Mutating a minibinder against a Knr4/Smi1-like domain

The target is a Knr4/Smi1-like domain-containing protein from Planctomycetota.

Target sequence: MVYGDIGDHGRYPIEIMIDHVKIRSTLPHWLDTAEPASDAAINRLVKTTGFSLPADYLGLLRLTDGGETFLGDDDSEDGSYIVLWPSSEVLVLNAEHELPVYASHYFAIGTNGGGELFAFDMTRSDDAVFMLPTIGLSNDAGILYCDTFAALLALLPQHGG

Starting binder sequence: MKKRFTLSDIRAMQRYWKKSREKGKKPKFNLTPEQIEALREAIEEEGLPEEFYEMLRDAEEQQ

Predicted complex (target, then binder):
Amino acid sequence: MVYGDIGDHGRYPIEIMIDHVKIRSTLPHWLDTAEPASDAAINRLVKTTGFSLPADYLGLLRLTDGGETFLGDDDSEDGSYIVLWPSSEVLVLNAEHELPVYASHYFAIGTNGGGELFAFDMTRSDDAVFMLPTIGLSNDAGILYCDTFAALLALLPQHGG
Amino acid sequence: MKKRFTLSDIRAMQRYWKKSREKGKKPKFNLTPEQIEALREAIEEEGLPEEFYEMLRDAEEQQ
């Protein structure tokens, strides 16, 4: 067991609190934010998916239910971008992009606005973030983008390199 | 194999493109020629206005 390992009994509360503080620190840097996802919306999302969704992703939704912003340095000319979909839309958008048909290993959570999707690989036991092309979508098309969801959030400007 | 962008994709691309221009940044579109054609077809099919074609031309120039 990798993520959510049954080893140390006191680690889950500490890890969740640390991740929650770090996730909360990203709030000022989102260009568009939304009201926090309700417990009911989160529970519905969790119960409807066939995969174990990462705690940090669900934690972000509980602070802002989706959002969008630039990635990387403010002084960079290469303005990479991220859109995270709200909890009310993420399942419909996965279906609309036909992930269950073409890339069933992946659960998409947003887009970079440049023709690619951010996704978790639900056959893994971690929260690594992959990029998938919208055109040419397949289980074999995923490219590892960040080792963890927290590493993806670290690309927001509040984290100096 | 999936060959079409959704309207959600196109609108996200447009927001990204517009916000990039507002900040003096160049949007990074990693689109193949096939994906450029798919974008053009979707813009035409949805009947989207000229500024989406302006975005398309910028994306083409990045190839």

All structures and outcomes here are computed, and none is measured by experiment.

1. Trial 1 mutates the binder's Thr6 to Leu and Lys19 to Arg. Thr6, in the N-terminal loop, rests against target Glu96 and His97; Lys19, in helix 1, pairs with target Asp32 and contacts Phe70 and Tyr81. The variant is predicted to bind more strongly and becomes the incumbent. Both residues keep their partners, and Arg19 also reaches target Leu31, forms a salt bridge with Glu68 and hydrogen-bonds to Tyr81. Either leucine's larger nonpolar surface or arginine's broad charged tip could be responsible.

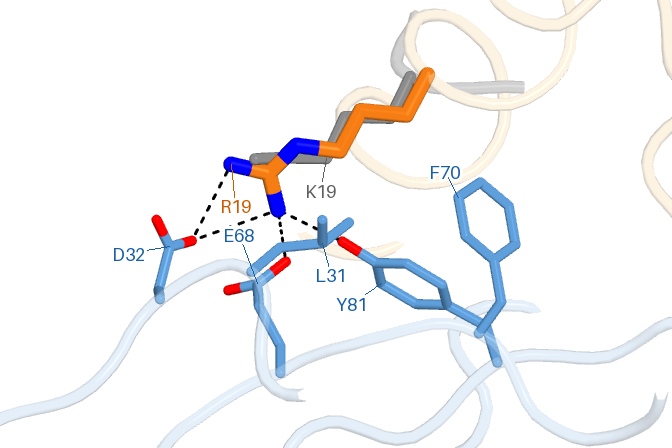
Lys19 to Arg near target Asp32, Glu68 and Tyr81, with the old side chain gray, the new one orange and target residues blue. Here and below, any dashes link polar atoms that lie close in one sampled model; a bond that most other predictions lack is treated as absent in the text.

2. Next come Met1 to Ser and, in helix 2, Ala38 to Ile. Met1 touches target Gly136 and hydrogen-bonds through its backbone to Tyr102, while Ala38 meets target Ile135. Predicted affinity improves, and both mutations carry forward. Ser1 stays against Gly136 without that hydrogen bond. Ile38 offers Ile135 more hydrophobic surface, the likelier source of the gain.

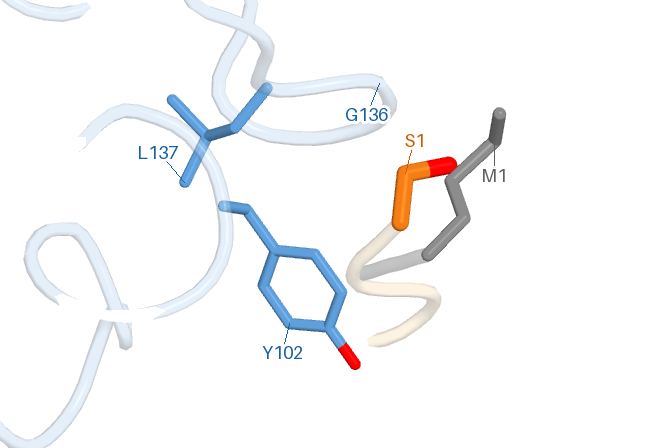
Met1 to Ser, with target Tyr102, Gly136 and Leu137.

3. Helix 1 receives Tyr16 to Thr and Ser20 to Glu. Tyr16 lies against target Phe70, Tyr81 and Gly113 and hydrogen-bonds to the Gly79 backbone; Ser20 touches Phe70. This variant is expected to bind far less tightly than the incumbent. Thr16 reaches neither glycine, and binder Arg19 loses its hold on target Tyr81. Threonine is probably too short to replace the ring, though Glu20 may also hurt by adding negative charge near an acidic target loop.

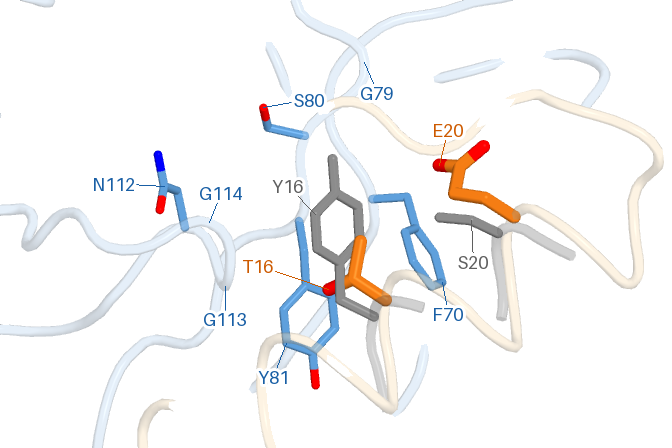
Tyr16 to Thr and Ser20 to Glu, with target Phe70, Gly79, Tyr81 and Gly113.

4. This trial combines Ser1 to Met, Lys2 to Arg, Arg4 to Lys and Ser20 to Ala. On the target, the old residues touch Gly136, His97 and Tyr102, Ile135 (faintly), and Phe70, respectively. With these changes, modelled binding would be essentially untouched, so the incumbent stays. Met1 picks up target Tyr102, while Arg2 leaves it and hydrogen-bonds to the Thr134 backbone. These mild swaps seem merely to trade contacts.

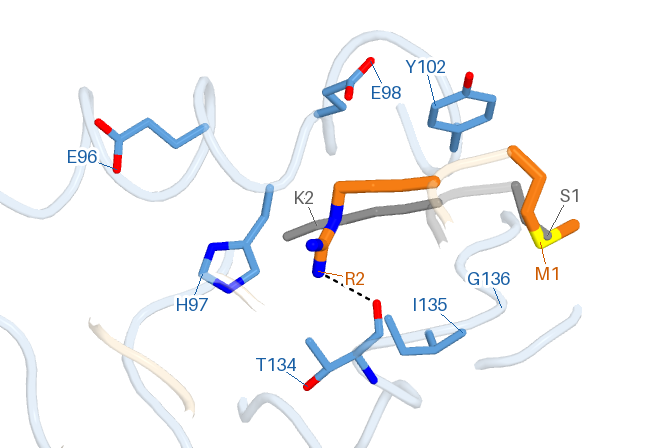
Lys2 to Arg and Ser1 to Met, with target His97, Tyr102, Thr134 and Gly136.

5. Helix 1 takes Met13 to Gln and Arg19 to Leu, and the following loop takes Lys25 to Asn and Lys26 to His. Met13 covers target Gly113, and Arg19 bridges Asp32 and Glu68. Lys25 hydrogen-bonds to the target backbone at Asp73, Asp74 and Ser76, and Lys26 pairs backbone to backbone with Glu77. The variant is predicted to bind much less strongly and is dropped. Gln13 keeps its contact, but Leu19 cannot form salt bridges, and neither new loop residue holds the target. Removing three positive charges opposite an acidic surface is a plausible cause.

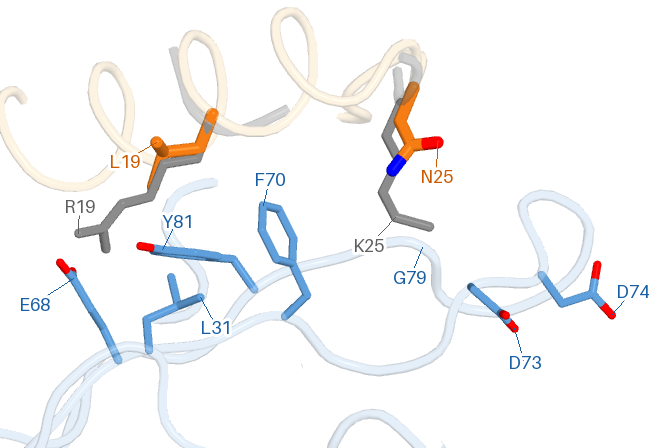
Arg19 to Leu and Lys25 to Asn, with target Glu68, Phe70, Asp73 and Asp74.

6. The mutations are Ala12 to Gln and Met13 to Arg, in helix 1. Ala12 grazes target Val83, Thr111 and Gly113, and Met13 sits on Gly113. Computed affinity declines sharply, leaving the incumbent in place. Gln12 reaches Thr111, but Arg13 only skims the target's Gly113 to Gly115 stretch, and binder Asp9 loses its hydrogen bond to target His97. Two long polar side chains may fit poorly where the helix lies close to the target.

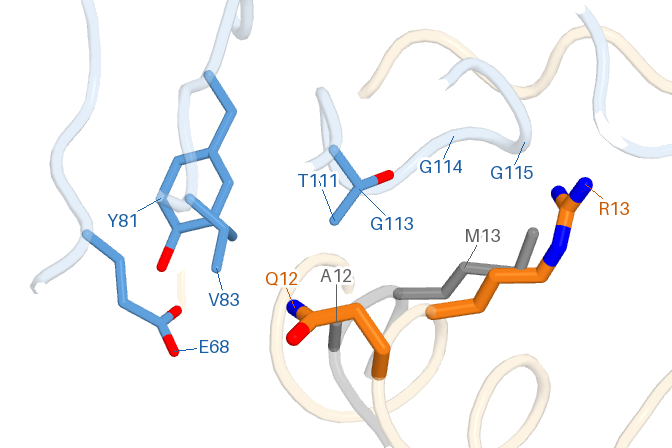
Met13 to Arg and Ala12 to Gln, with target Val83, Thr111 and Gly113 to Gly115.

7. Here Arg19 to Ala accompanies Phe29 to Tyr, in the loop between the helices. Arg19 binds target Asp32, Glu68 and Tyr81; Phe29 lies on target Gly114. The variant is expected to bind about as well as the incumbent, which stays. Tyr29 keeps Gly114, while Ala19 retains only Phe70. Unless the tyrosine compensates, the salt bridges contribute little, perhaps because water competes for exposed charges. That points toward Leu6 as the benefit in trial 1.

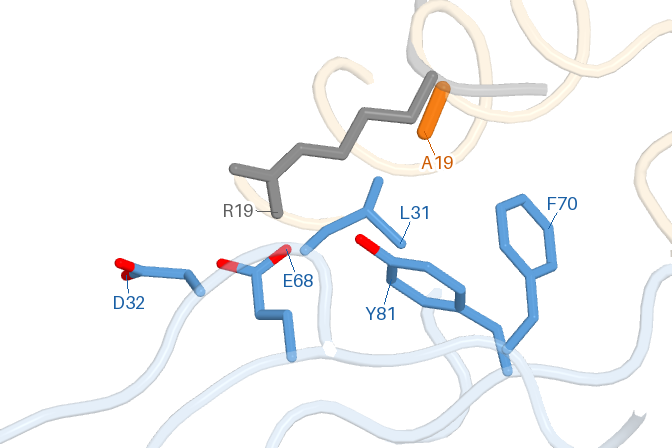
Arg19 to Ala, with target Asp32, Glu68, Phe70 and Tyr81.

8. Leu6 to Thr joins Ser8 to Asn, Met13 to Phe and Arg19 to Ala in helix 1. On the target, Leu6 contacts Glu96 and His97, Ser8 brushes Leu93, Met13 covers Gly113, and Arg19 bridges Asp32 and Glu68. Made together, these are predicted to compromise binding, and none is kept. Asn8 and Phe13 gain contact, but Ala19 forms no salt bridges and Thr6 scarcely reaches its partners. Since trial 7 tolerates Ala19, the shorter residue at 6 is a reasonable suspect, though not the only one.

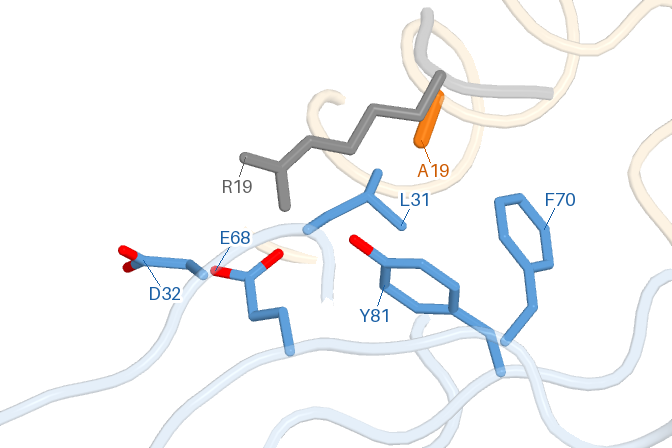
Arg19 to Ala, shown beside target Leu31, Asp32, Glu68, Phe70 and Tyr81.

9. Ala12 to Val in helix 1 comes with Pro27 to Ala in the connecting loop. Ala12 lightly touches target Val83, Thr111 and Gly113, and Pro27 grazes Gly79. The variant is predicted to bind about as strongly and is not adopted. Val12 settles against Val83 and Thr111, while Ala27 has no lasting contact and binder Ser20 and Lys25 leave target Phe70. A small hydrophobic residue apparently fits at 12, with any benefit possibly offset nearby.

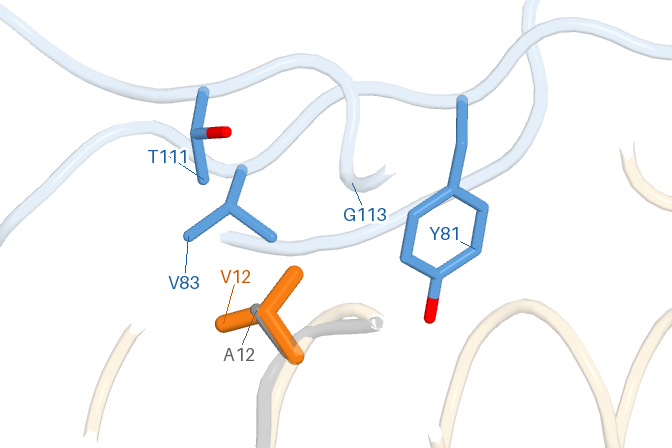
Ala12 to Val, with target Tyr81, Val83, Thr111 and Gly113.

10. The N-terminal loop receives Arg4 to His and Leu6 to Asp. Arg4 brushes target Ile135, and Leu6 rests on Glu96 and His97. Predicted affinity declines, so the incumbent stays. His4 makes only glancing contacts, and Asp6 largely loses both partners. Aspartate may be too short for this spot, and the pair also makes the loop more negative beside target glutamates.

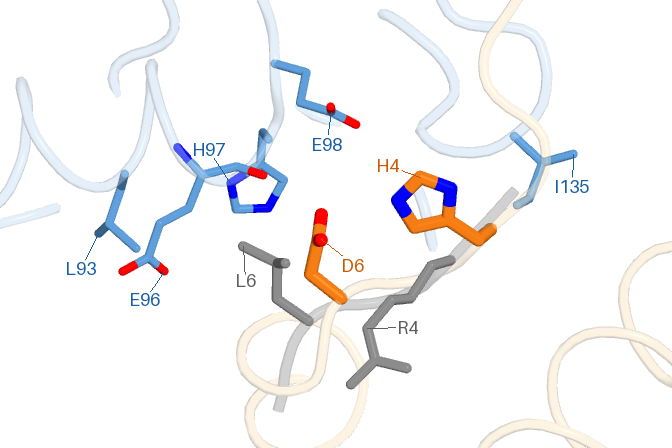
Leu6 to Asp and Arg4 to His, with target Glu96, His97, Glu98 and Ile135.

11. This trial tests Ser1 to Met and Thr32 to Ser. Ser1 touches target Gly136, while Thr32, just before helix 2, has no stable partner. The variant is expected to bind as well as the incumbent and does not replace it. Neither position changes its contacts. Restoring methionine seems to cost nothing, which supports Ile38 as the useful mutation in trial 2.

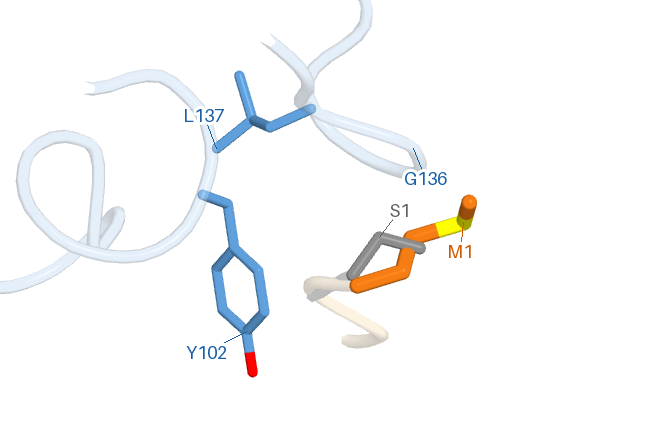
Ser1 to Met, with target Tyr102, Gly136 and Leu137.

12. Leu6 to Glu is paired with Lys23 to Leu in helix 1. Leu6 contacts target Glu96 and His97, and Lys23 leans on Phe70. Modelled binding would be about the same with this pair, which is not retained. Leu23 stays on Phe70, and Glu6 keeps both partners despite the nearby like charges of target Glu96 and Glu98. Given the poorer results with Thr and Asp, reach may matter more than charge at position 6, although Leu23 could mask a penalty.

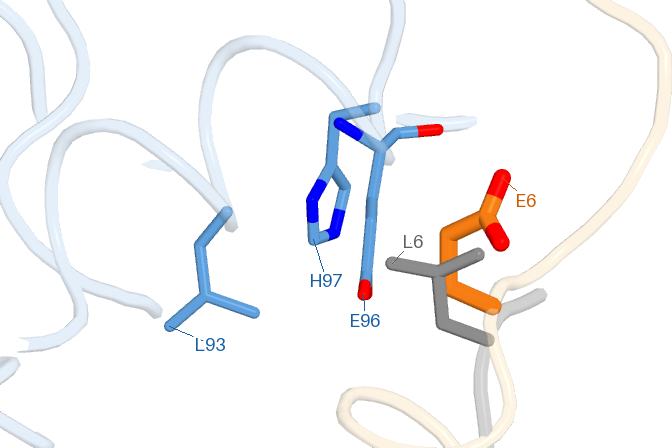
Leu6 to Glu, with target Leu93, Glu96 and His97.

13. The mutations are Ser1 to Leu, Asp9 to Glu, Tyr16 to Lys and Lys28 to Tyr. Ser1 touches target Gly136; in helix 1, Asp9 hydrogen-bonds to His97 and Tyr16 spans Phe70, Tyr81, Gly79 and Gly113; Lys28, in the connecting loop, meets Asp78. The variant is predicted to bind less strongly and is dropped. Leu1 shifts to target Tyr102, Glu9 moves its hydrogen bond to Thr134, and Tyr28 only skims the surface. Lys16 bonds to the Asn112 backbone but loses Phe70 and Gly79. As in trial 3, the missing aromatic ring is a likely contributor.

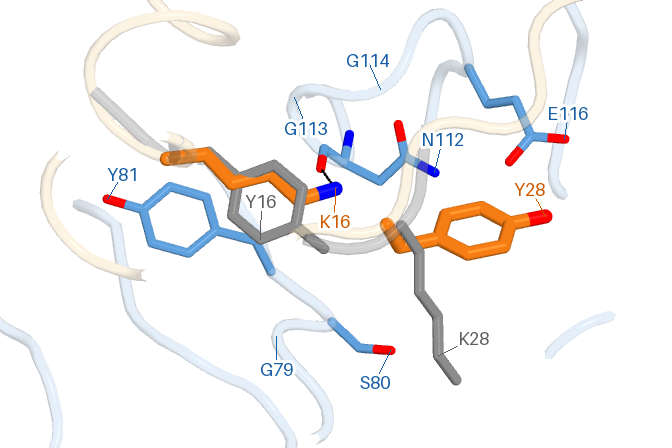
Tyr16 to Lys and Lys28 to Tyr, with target Gly79, Tyr81, Asn112 and Gly113.

14. Lys2 to Arg and Lys3 to Gln come with Ser20 to Met in helix 1 and Gln35 to Ala in helix 2. Lys2 contacts target His97 and Tyr102, Lys3 grazes Ile135, Ser20 touches Phe70, and Gln35 lies against Ile135 and hydrogen-bonds to its backbone. Computed affinity improves, making this the new incumbent. Gln3 nestles against target Tyr102, Gly136 and Leu137, hydrogen-bonding to the backbone of the last two, and Met20 covers Phe70 and Gly79. These gains presumably outweigh Arg2's looser contact and the hydrogen bond lost with Ala35.

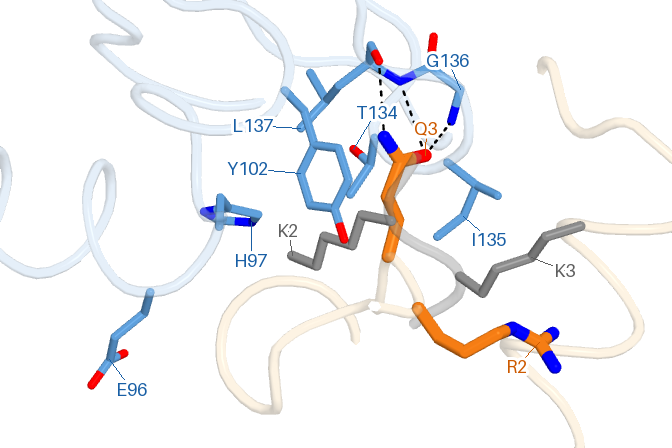
Lys3 to Gln and Lys2 to Arg, with target His97, Tyr102, Gly136 and Leu137.

15. Next are Gln3 to Leu and Lys23 to Trp. Gln3 holds the target backbone at Gly136 and Leu137, and Lys23 leans on Phe70. The variant is expected to bind less tightly than the incumbent, which stays. Leu3 has no amide for those hydrogen bonds and merely brushes target Ile135, a likely cause. Trp23 remains on Phe70 but may also crowd the site, as binder Tyr16 loses that contact.

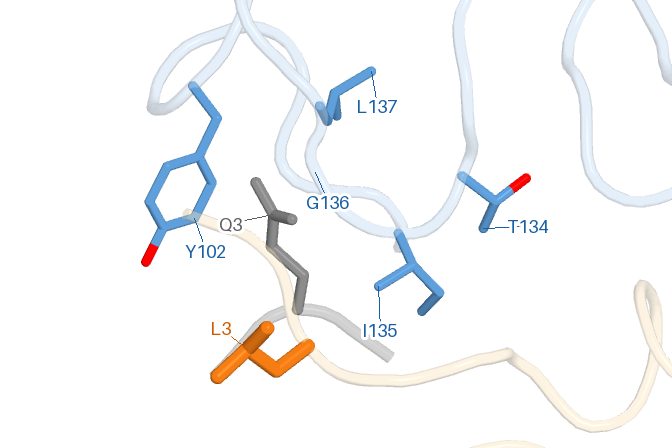
Gln3 to Leu, with target Tyr102, Ile135, Gly136 and Leu137.

16. This trial makes Ser1 to Asp and Lys28 to Asn. In the incumbent, the Ser1 backbone hydrogen-bonds to target Tyr102, and Lys28 touches Asp78. These changes are predicted to leave binding about the same and are not kept. Both new residues make only faint contact, suggesting that the original interactions are peripheral.

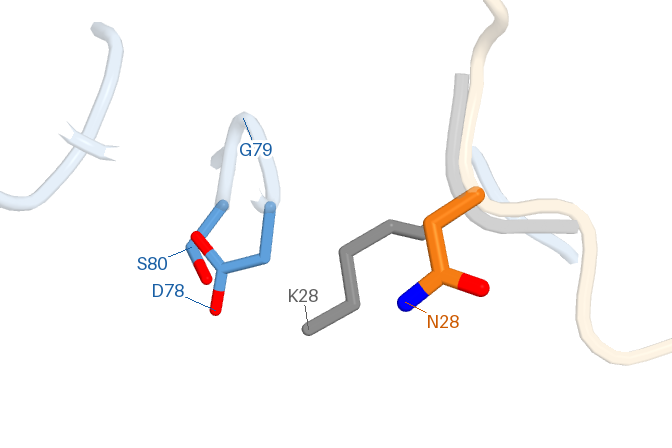
Lys28 to Asn, with target Asp78, Gly79 and Ser80.

17. Arg4 to Val in the N-terminal loop accompanies Ala35 to Ile in helix 2. Arg4 lightly touches target Glu96, His97, Thr134 and Ile135, and Ala35 sits against Ile135. The variant is predicted to bind less strongly and is dropped. Both new residues stay near Ile135, but binder Gln3 loses target Tyr102 and Gly136. Either branched side chain might displace the loop; the contacts do not show which.

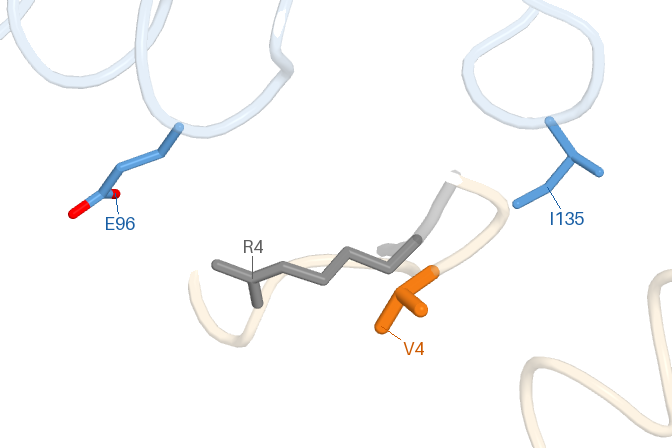
Arg4 to Val, with target Glu96 and Ile135.

The best design overall comes from trial 14 and is predicted to bind far better than the start, with a confidently modelled interface. It carries Ser1, Arg2, Gln3, Leu6, Arg19, Met20, Ala35 and Ile38.

Final binder sequence: SRQRFLLSDIRAMQRYWKRMREKGKKPKFNLTPEAIEILREAIEEEGLPEEFYEMLRDAEEQQ

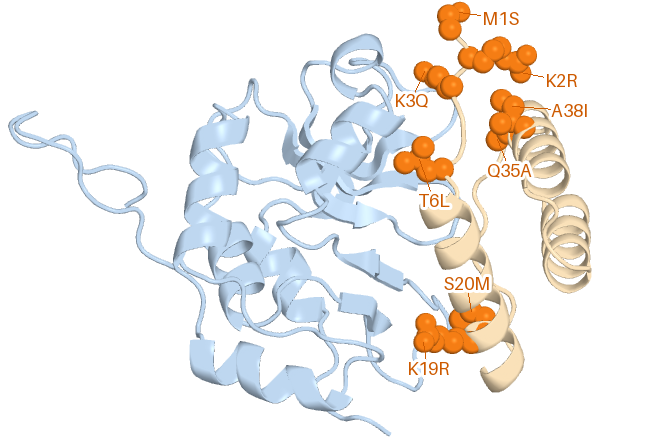
The final complex, with the target pale blue, the binder pale orange and side chains that differ from the start as orange spheres.

Every trial changes several residues, so advice on single positions is inference. On the binder's first helix, the predictions favor an aromatic Tyr16 against target Phe70 and Tyr81, with Met20 extending the nonpolar cover and Met13 lying over Gly113. In the N-terminal loop, they favor Gln3, whose amide can bond to the target's Gly136 and Leu137 backbone, and a residue at 6 long enough to reach Glu96 and His97, such as Leu. Against target Ile135, they favor a hydrophobic Ile38 and a small Ala35. Binder positions 1 and 28 look permissive, and Arg19 seems less important than its many contacts suggest.

The predictions argue against replacing Tyr16 or Gln3, shortening residue 6, or putting long polar side chains at both 12 and 13. They also favor keeping Lys or Arg at 4, and not stripping several positive charges at once from the binder's 19 to 26 stretch, which faces the target's acidic residues.